A phenylalanine on one of the target's strands sits in the middle of this binding site. Around it lie small hydrophobic and polar side chains, and to one side runs a loop carrying an arginine and a lysine. The target is a thioesterase domain-containing protein from Bacillota, possibly just one domain of it, and the binder is a helical minibinder of 93 residues. Every complex described here is a model, and every binding outcome is a prediction drawn from those models rather than a measurement.

Target sequence: MSTLEEIKNNRIQQNRFMTYNFIELSTLEQDRAECRLTLRTESTNPYGMLHGGALYTLADCATGSAAHSDGRTYVTQNSSMSFLANIKEGTAVAVAAVVHRGRKTCLVNVNITNEATGKLLATGSFTFFCTSKE

Starting binder: SSAVEQLAQNAVYLAELLGLPDKPEKVAQLIVDLVVDSVVVKFTAEDVNEIVNQVARSMGMEGQAKDIFEVIKEKLKEEGSEIDLSDYEFKPQ

In silico complex, binder last:
Amino acid sequence: MSTLEEIKNNRIQQNRFMTYNFIELSTLEQDRAECRLTLRTESTNPYGMLHGGALYTLADCATGSAAHSDGRTYVTQNSSMSFLANIKEGTAVAVAAVVHRGRKTCLVNVNITNEATGKLLATGSFTFFCTSKE
Amino acid sequence: SSAVEQLAQNAVYLAELLGLPDKPEKVAQLIVDLVVDSVVVKFTAEDVNEIVNQVARSMGMEGQAKDIFEVIKEKLKEEGSEIDLSDYEFKPQ
């Protein structure tokens, strides 16, 4: 059984898309994860704000990390996001929490907030399907 | 319904992603996994029938749809699921 610290390190190493998009996995706890994205040119849309795809990737990294906290492996089954606000500077923080963990599926909610103000930027729901062999 | 369509689409996508063989046993197990874990709505026998028809059509397994349904029936009984298909007769599309 892997420790949460081992799981966190494996997520960082194996989820190269996370690091490629400048996303930091800052906290991993049982059924909870926090990811951060500090705004930078590569993550912006034409208006100088976080790209919707960057926000989606931030959410996917956080929710996927929370799902993996039980030591099993997962793929994304489906998801939805609502984009409510944005930033032109600073850091977006995604906090993901497992809502329901079934035999093969894991439902995870995520909120993305502006670190500086606490304002909600986006919210979403992700379902993951377990790929671990039984 | 929308939940039935989404579950069927998820099953087809996951079957392809995971490289599952086009065999009634494997497809049935995947559907059971998704149906049993649903927290939104308890699926009825009619819902399961429609899920099977949609999955079989999408995977080119129409001729095996009844076989898939019968395996689902057996698996749900073995798991003690609240979804009871015992007296339900499969209706192909």
């Amino acid at each position: 059984m892997s420790t949460l610290e081992e799981i966190k390190n494996n997520r960082i190493q194996q989820n190269r898309f996370m690091t490629y998009n400048f996303i930091e996995l800052s906290t991993l706890e049982q059924d909870r994860a926090e990811c951060r994205l500090t705004l930078r040119t590569e993550s912006t849309n034409p208006y100088g704000m976080l790209h919707g795809g960057a926000l989606y990737t931030l959410a996917d990294c956080a929710t996927g990390s929370a799902a993996h906290s039980d030591g099993r492996t997962y793929v994304t089954q489906n998801s939805s996001m609502s984009f409510l606000a944005n930033i032109k500077e600073g850091t977006a923080v995604a906090v993901a929490a497992v809502v329901h963990r079934g035999r093969k599926t894991c439902l995870v909610n995520v909120n993305i907030t502006n670190e500086a103000t606490g304002k909600l930027l986006a919210t979403g729901s992700f379902t993951f399907f377990c790929t671990s062999k039984e | 319904s929308s939940a039935v369509e989404q579950l069927a689409q998820n099953a087809v996508y996951l079957a392809e992603l995971l490289g599952l063989p086009d065999k009634p046993e494997k497809v049935a197990q995947l559907i059971v996994d998704l149906v049993v874990d649903s927290v939104v709505v308890k699926f009825t026998a009619e819902d399961v029938n429609e899920i099977v028809n949609q999955v079989a059509r999408s995977m080119g397994m129409e001729g095996q749809a009844k076989d898939i349904f019968e395996v689902i029936k057996e698996k749900l009984k073995e798991e003690g699921s609240e979804i009871d298909l015992s007296d339900y007769e499969f209706k192909p599309q």

That phenylalanine is the target's F129. At the start, the binder surrounds it with L14 and L18 from helix 1 and L30 and L34 from helix 2. Along helix 1, N10 and L14 lie against the target's Q77, and L17 meets its V75. The binder's D37 hydrogen bonds to the backbone of the target's R103, K104 and T105, and to the T105 side chain. Nearby, the binder's D33 touches the target's K104, its V39 rests on the target's H100, and its E79 forms a salt bridge with the target's R103.

Each trial mutates the binder and is compared with the current lead, which begins as this starting design.

Trial 1 makes Y13T, and the predicted effect is negative. The binder's Y13, on helix 1, only grazes the target's T76, yet with threonine there the model cannot place the binder with confidence. So light a contact does not explain the result. Threonine branches close to the backbone and tends to suit helices poorly, which may contribute. The mutation is dropped.

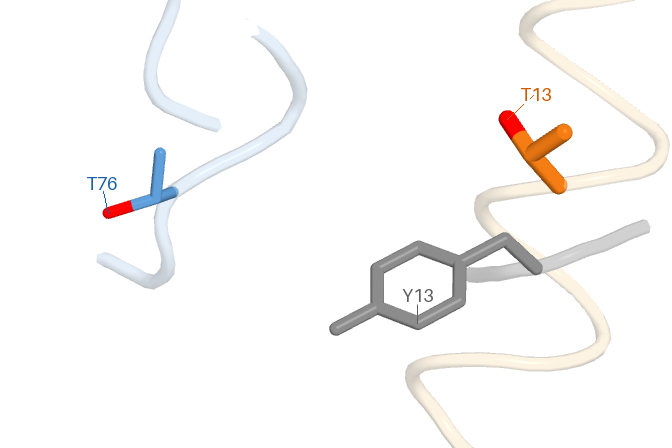
The binder's Y13T beside the target's T76, with the old side chain in gray, the new one in orange and the target's residues in blue. Dashes in these pictures mark polar contacts in a single prediction; a bond that most other predictions lack is treated as absent in the text.

Trial 2 combines L17F and V39D, and computed binding goes down. The binder's L17 lies against the target's V75, and V39, in the loop after helix 2, lies against the target's H100. The variant has no reliable placement. A phenyl ring may crowd the first contact, or a charge may spoil the second, but this trial cannot separate the two. Neither is kept.

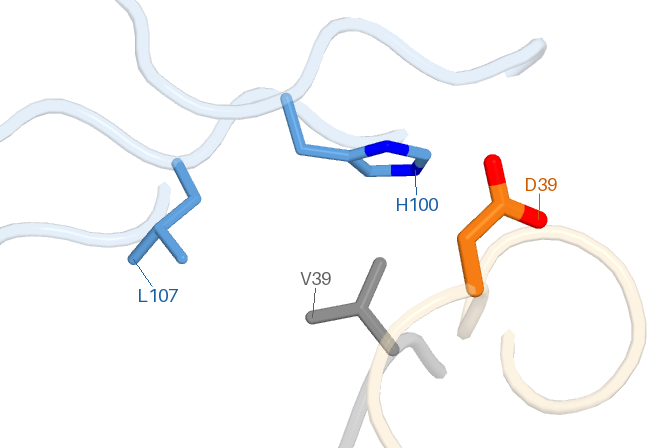
V39D on the binder, shown with the target's H100 and L107.

With N10E, trial 3 is expected to give a stronger binder. Asparagine at this helix 1 position simply rests against the target's Q77. Glutamate, one carbon longer, lies along both Q77 and N78 and hydrogen bonds to each. Their amide groups can donate hydrogen bonds and a carboxylate readily accepts them, a likely source of the gain. The design with E10 becomes the current lead.

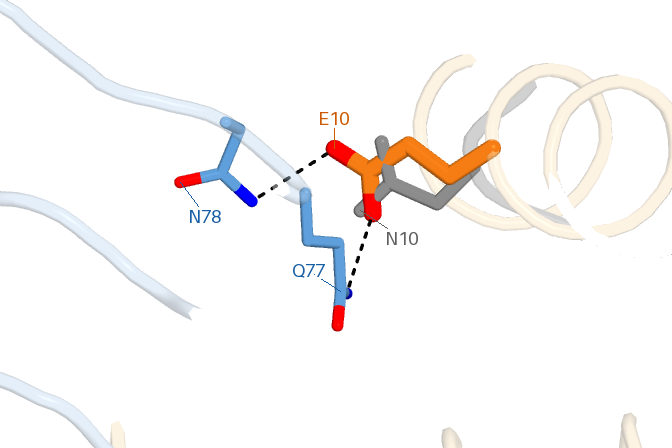
N10E on the binder, next to the target's Q77 and N78.

Trial 4 tries E10Q, and the design is far less likely to bind, by the model. In place of the hydrogen bonds from the binder's E10 to the target's Q77 and N78, there is no dependable complex to inspect. Glutamine has the same reach as glutamate but trades a charged oxygen for a neutral NH2 group. Length alone therefore seems insufficient here, and E10 stays.

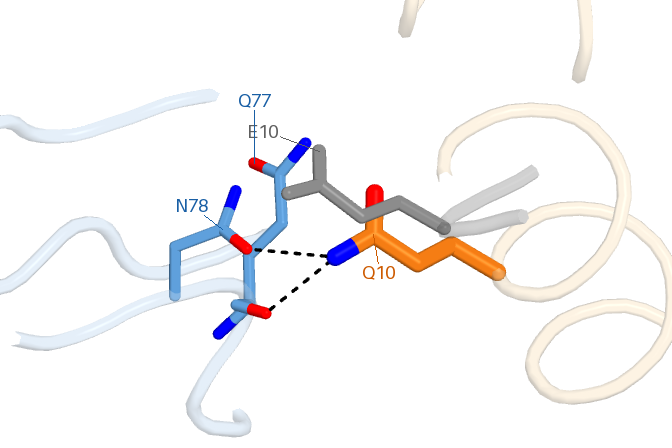
The binder's E10Q with the target's Q77 and N78.

Trial 5 pairs L7M with D33Y, and computed binding goes up. Position 7, on helix 1, has no lasting contact with the target as either residue. On helix 2, the current lead's D33 forms a salt bridge with the target's R103 and touches K104. Tyrosine gives up that bridge but lies against R103, K104 and F129.

Arginine and lysine have long hydrocarbon stems beneath their charges, and an aromatic ring can cover these while extending the hydrophobic cluster around F129. That makes Y33 the plausible contributor, although it is not tested apart from M7. Both mutations enter the current lead.

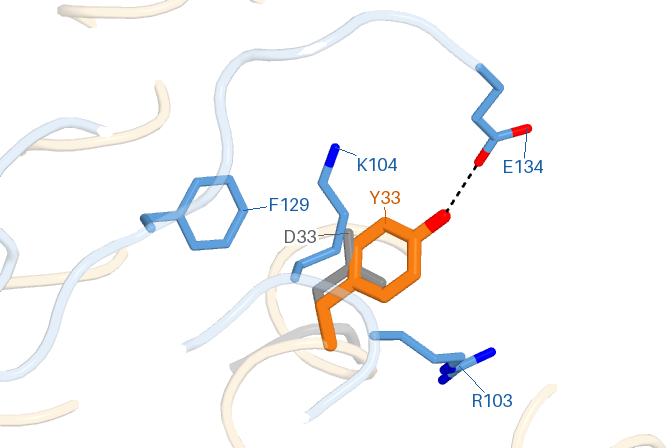
D33Y on the binder, among the target's R103, K104, F129 and E134.

Trial 6 brings V4A, L17V and V40E together, and the predicted effect is positive. The binder's position 4, near the start of helix 1, stays clear of the target. At position 17, the smaller valine keeps leucine's contact with the target's V75. In the loop, V40 only brushes the target's L107, whereas E40 settles against it, presumably through the carbon part of its side chain. The gain cannot be assigned to any one mutation, and all three are carried forward.

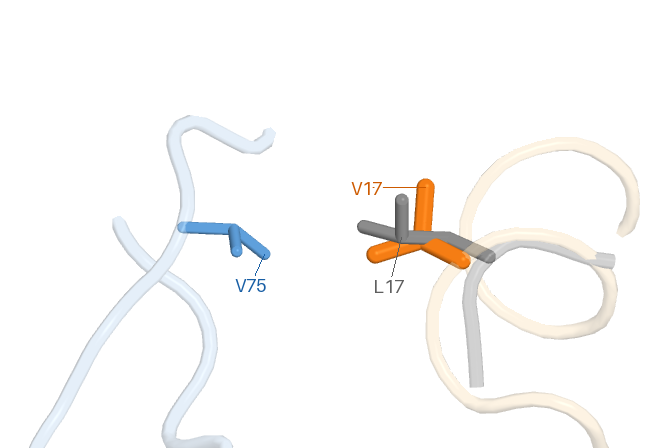
The binder's L17V opposite the target's V75.

In trial 7, K26A and K77R together are expected to make a weaker binder. The binder's positions 26, on helix 2, and 77, on helix 4, make no steady contact with the target before or after, so the interface offers no explanation. An effect on the binder's own fold or overall charge is possible. The current lead keeps both lysines.

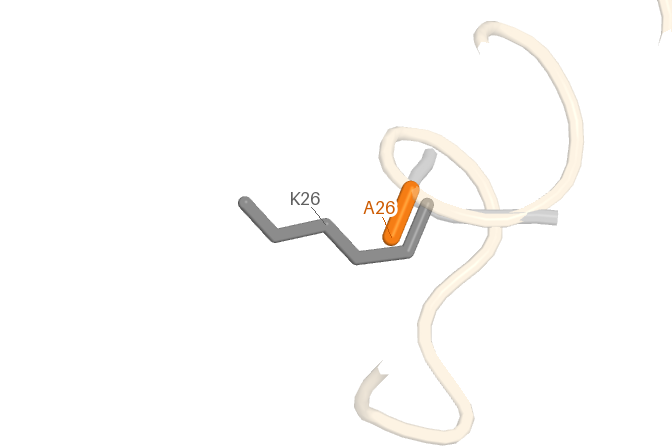
K26A on the binder, with no target residue close enough to be drawn.

Trial 8 makes K42Q, and computed binding is about unchanged. This binder loop position engages the target neither as lysine nor as glutamine, so removing its charge disturbs no contact. The current lead stays as it is.

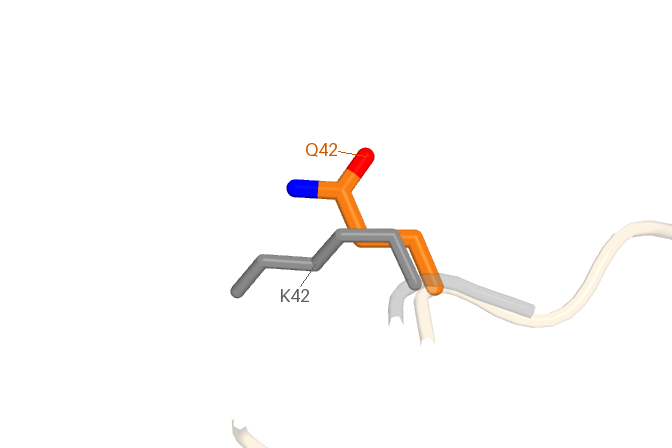
The binder's K42Q, too far from the target for any of its residues to be drawn.

Trial 9 combines L18F, Y33H and E40K, and the predicted effect is strongly negative. In the current lead, the binder's L18 touches the target's F129 and T131, Y33 spans R103, K104 and F129, and E40 rests on L107. The variant cannot be placed with confidence. Phenylalanine adds bulk beside F129, histidine offers a smaller and more polar ring, and lysine reverses a charge near a site that already carries positive residues. Any of these could be responsible, and none is retained.

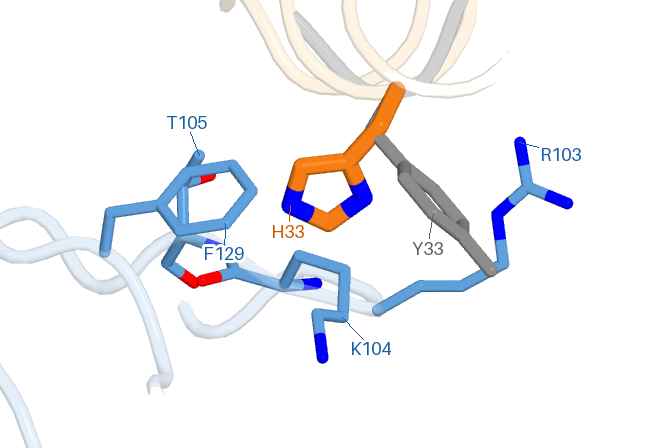
The binder's Y33H, with the variant laid onto the earlier design's pose, near the target's R103, K104, T105 and F129.

Trial 10 tests K77R alone, and the predicted effect is neutral. The binder's position 77 again stays out of the interface, and the swap preserves its charge. This suggests that the loss in trial 7 comes from K26A or from the pairing, though K26A has not been tested by itself. The current lead is unchanged.

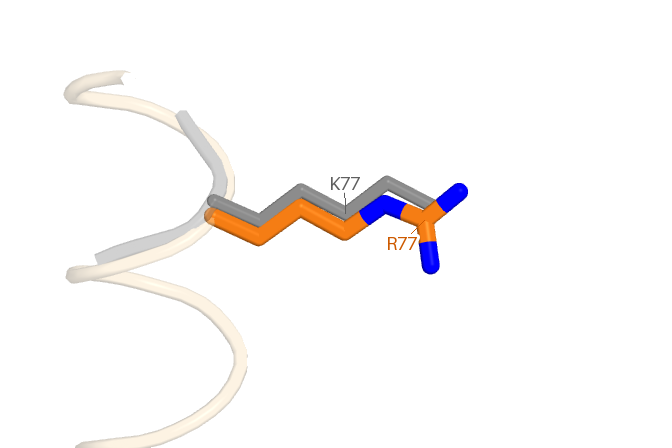
K77R on the binder, with no target residue near enough to show.

With L14Y, L18Y and E79D, trial 11 is expected to yield a much weaker binder. The binder's L14 fits against the target's Q77 and F129, L18 against F129 and T131, and E79 pairs with R103. No trustworthy complex emerges for the variant. The tyrosines put large rings with polar tips into the hydrophobic center, while aspartate shortens the salt-bridging side chain. Crowding is a reasonable guess, but the effects are entangled. All three mutations are discarded.

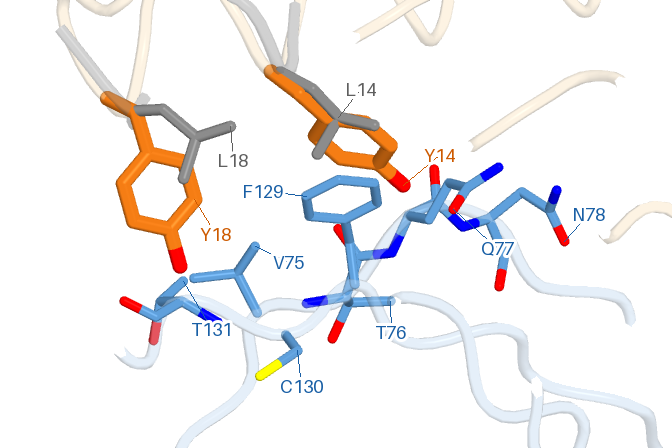
L18Y and L14Y on the binder, with the variant laid onto the earlier design's pose, facing the target's V75, T76, Q77, N78, F129, C130 and T131.

Trial 12 isolates L14Y, and computed binding falls sharply. The binder's L14 sits against the target's Q77 and F129, and replacing it is enough to leave the model without a convincing placement. The space probably fits a compact aliphatic side chain but not a rigid ring with a hydroxyl. This mutation could account for trial 11 unaided, so that trial says little about L18Y or E79D. L14 remains.

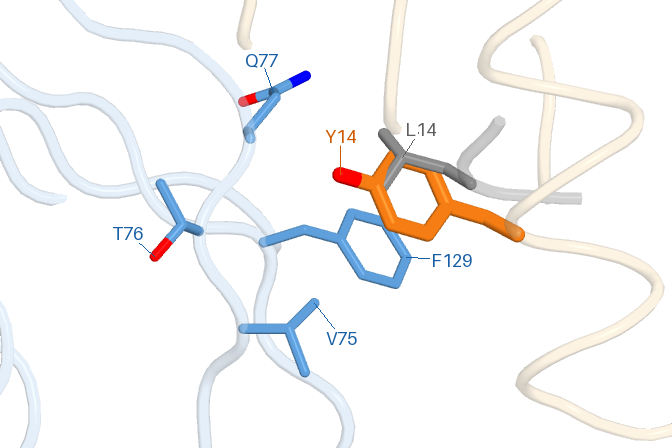
The binder's L14Y against the target's V75, T76, Q77 and F129.

Trial 13 makes E40N, and the design is about as likely to bind as before, by the model. The binder's E40 lies against the target's L107, while the shorter asparagine only skims it. Neither that fuller contact nor the negative charge appears essential, which also cautions against crediting V40E for the gain in trial 6. The current lead keeps E40.

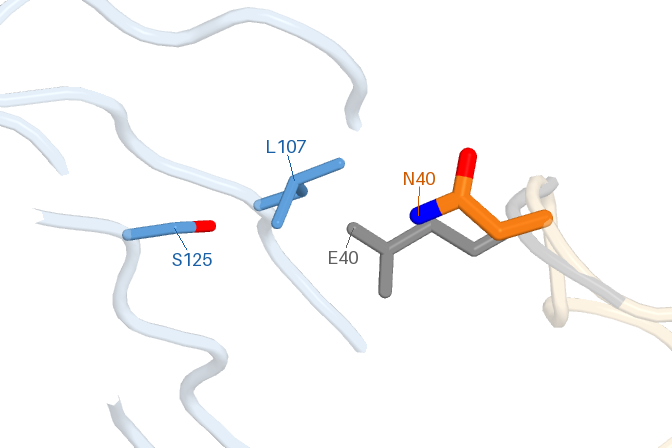
E40N on the binder, near the target's L107 and S125.

Trial 14 applies E10Q to the current lead, which has changed since trial 4, and the predicted effect is strongly negative. This time there is a complex to read. The binder's Q10 still hydrogen bonds to the target's Q77, but loses the bond to N78 and the close fit against both. Elsewhere, the binder's V39 gains a contact with the target's L107, which evidently does not compensate. The same outcome in two backgrounds supports the inference that the carboxylate matters, and E10 is retained.

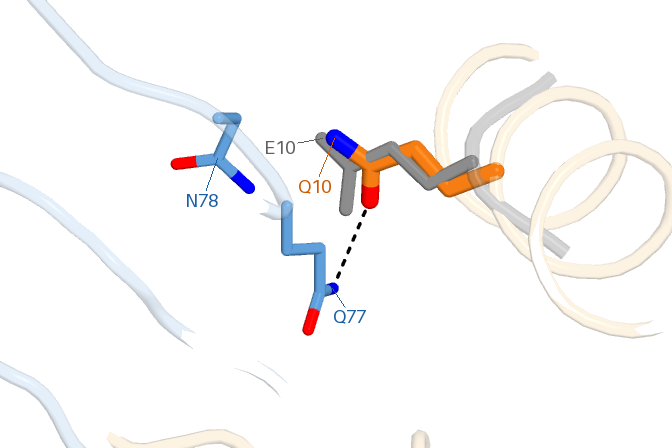
E10Q on the binder, alongside the target's Q77 and N78.

Trial 15 joins K26A with E79D, and computed binding drops. The binder's position 26 remains away from the target, and D79 on helix 4 preserves the salt bridge that E79 makes with the target's R103. The contacts thus leave the loss unexplained. K26A is shared with trial 7, which casts suspicion on it, but a cost from the shorter acid cannot be excluded. Neither mutation is adopted.

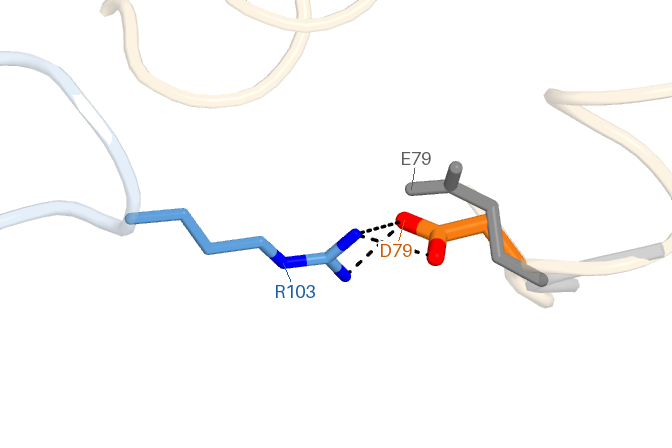
The binder's E79D with the target's R103.

Trial 16 makes L34V, and the result is expected to be a far weaker binder. Both leucine and valine at this helix 2 position touch the target's F129, so the identity of the partner does not explain the drop. Valine is shorter and less suited to a helix, and it may fill the space less well or shift its neighbors. A contact can survive a mutation without keeping its value. L34 stays.

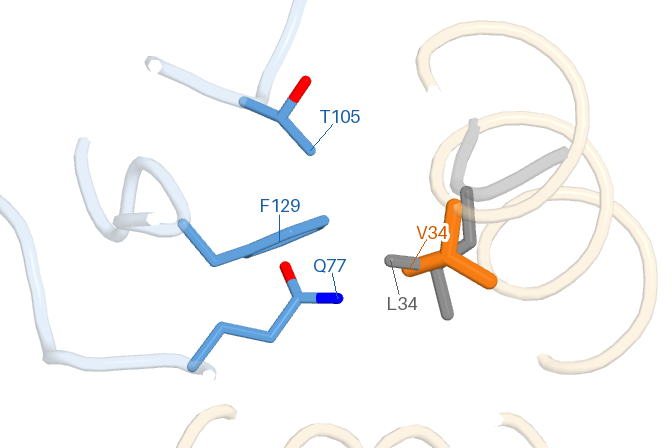
L34V on the binder, beside the target's Q77, T105 and F129.

Trial 17 combines Q9R, V36A and E62K, and computed binding holds roughly steady. The binder's position 9, on helix 1, and position 62, in a loop, have no persistent target contact either way. Position 36, on helix 2, only grazes the target's R103 as valine or alanine. These peripheral positions seem tolerant, at least in this combination, and the current lead stands.

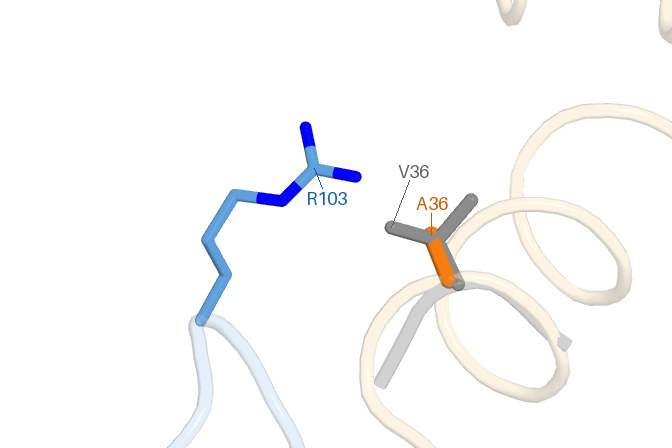
The binder's V36A near the target's R103.

Trial 18 makes E10M, L18A and E40D, and the design is much less likely to bind, by the model. The variant has no credible placement. Methionine cannot reproduce the hydrogen bonds from the binder's E10 to the target's Q77 and N78, alanine removes most of the side chain meeting F129 and T131, and aspartate has less reach toward L107. Earlier trials make position 10 a likelier cause than position 40, but the share of L18A is unknown. None is kept.

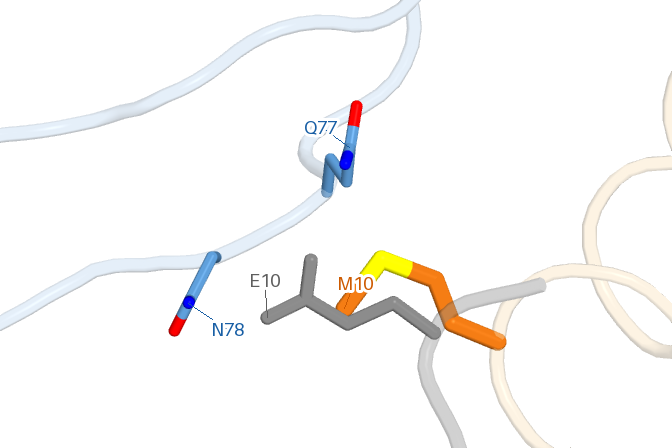
E10M on the binder, shown with the target's Q77 and N78.

The best design overall is the one from trial 6, carrying V4A, L7M, N10E, L17V, D33Y and V40E. It is expected to be a far stronger binder than the starting design, and its interface is modeled with confidence.

Final binder: SSAAEQMAQEAVYLAEVLGLPDKPEKVAQLIVYLVVDSVEVKFTAEDVNEIVNQVARSMGMEGQAKDIFEVIKEKLKEEGSEIDLSDYEFKPQ

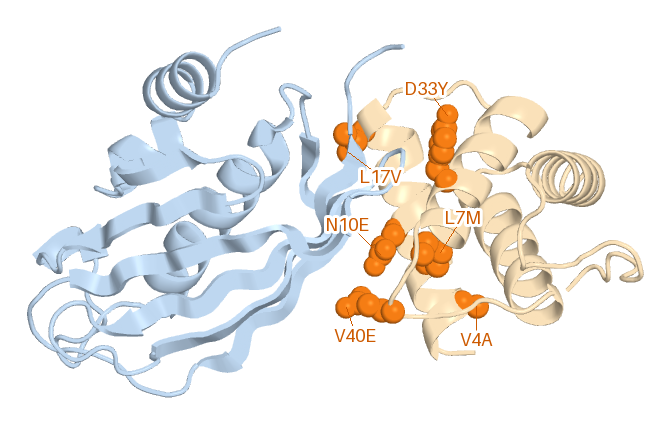
The whole final complex, with the target in pale blue, the binder in pale orange and the side chains that differ from the start as orange spheres.

For this target, the predictions favor a closely fitted hydrophobic cluster around its F129, built from the binder's leucines at 14, 18, 30 and 34. The evidence is clearest at 14 and 34, where tyrosine and valine, respectively, are each very costly in the model. Position 18 is only changed alongside others, and 30 is untested. At the edge of the cluster, the favored design has a tyrosine at 33, covering the target's R103, K104 and F129, and a valine at 17 against the target's V75.

Among the polar contacts, the predictions most clearly favor glutamate at binder position 10, hydrogen bonding to the target's Q77 and N78. The best design also keeps D37 bonded to the backbone of the target's loop and to T105, an acid at 79 paired with the target's R103, and V39 against the target's H100, though none of these is tested alone. Binder position 40 accepts either glutamate or asparagine.

The predictions argue against replacing the carboxylate at binder position 10 with an amide, enlarging L14 to tyrosine or shortening L34. They also counsel leaving the binder's Y13 and, less certainly, K26 in place, even though neither has much direct contact with the target.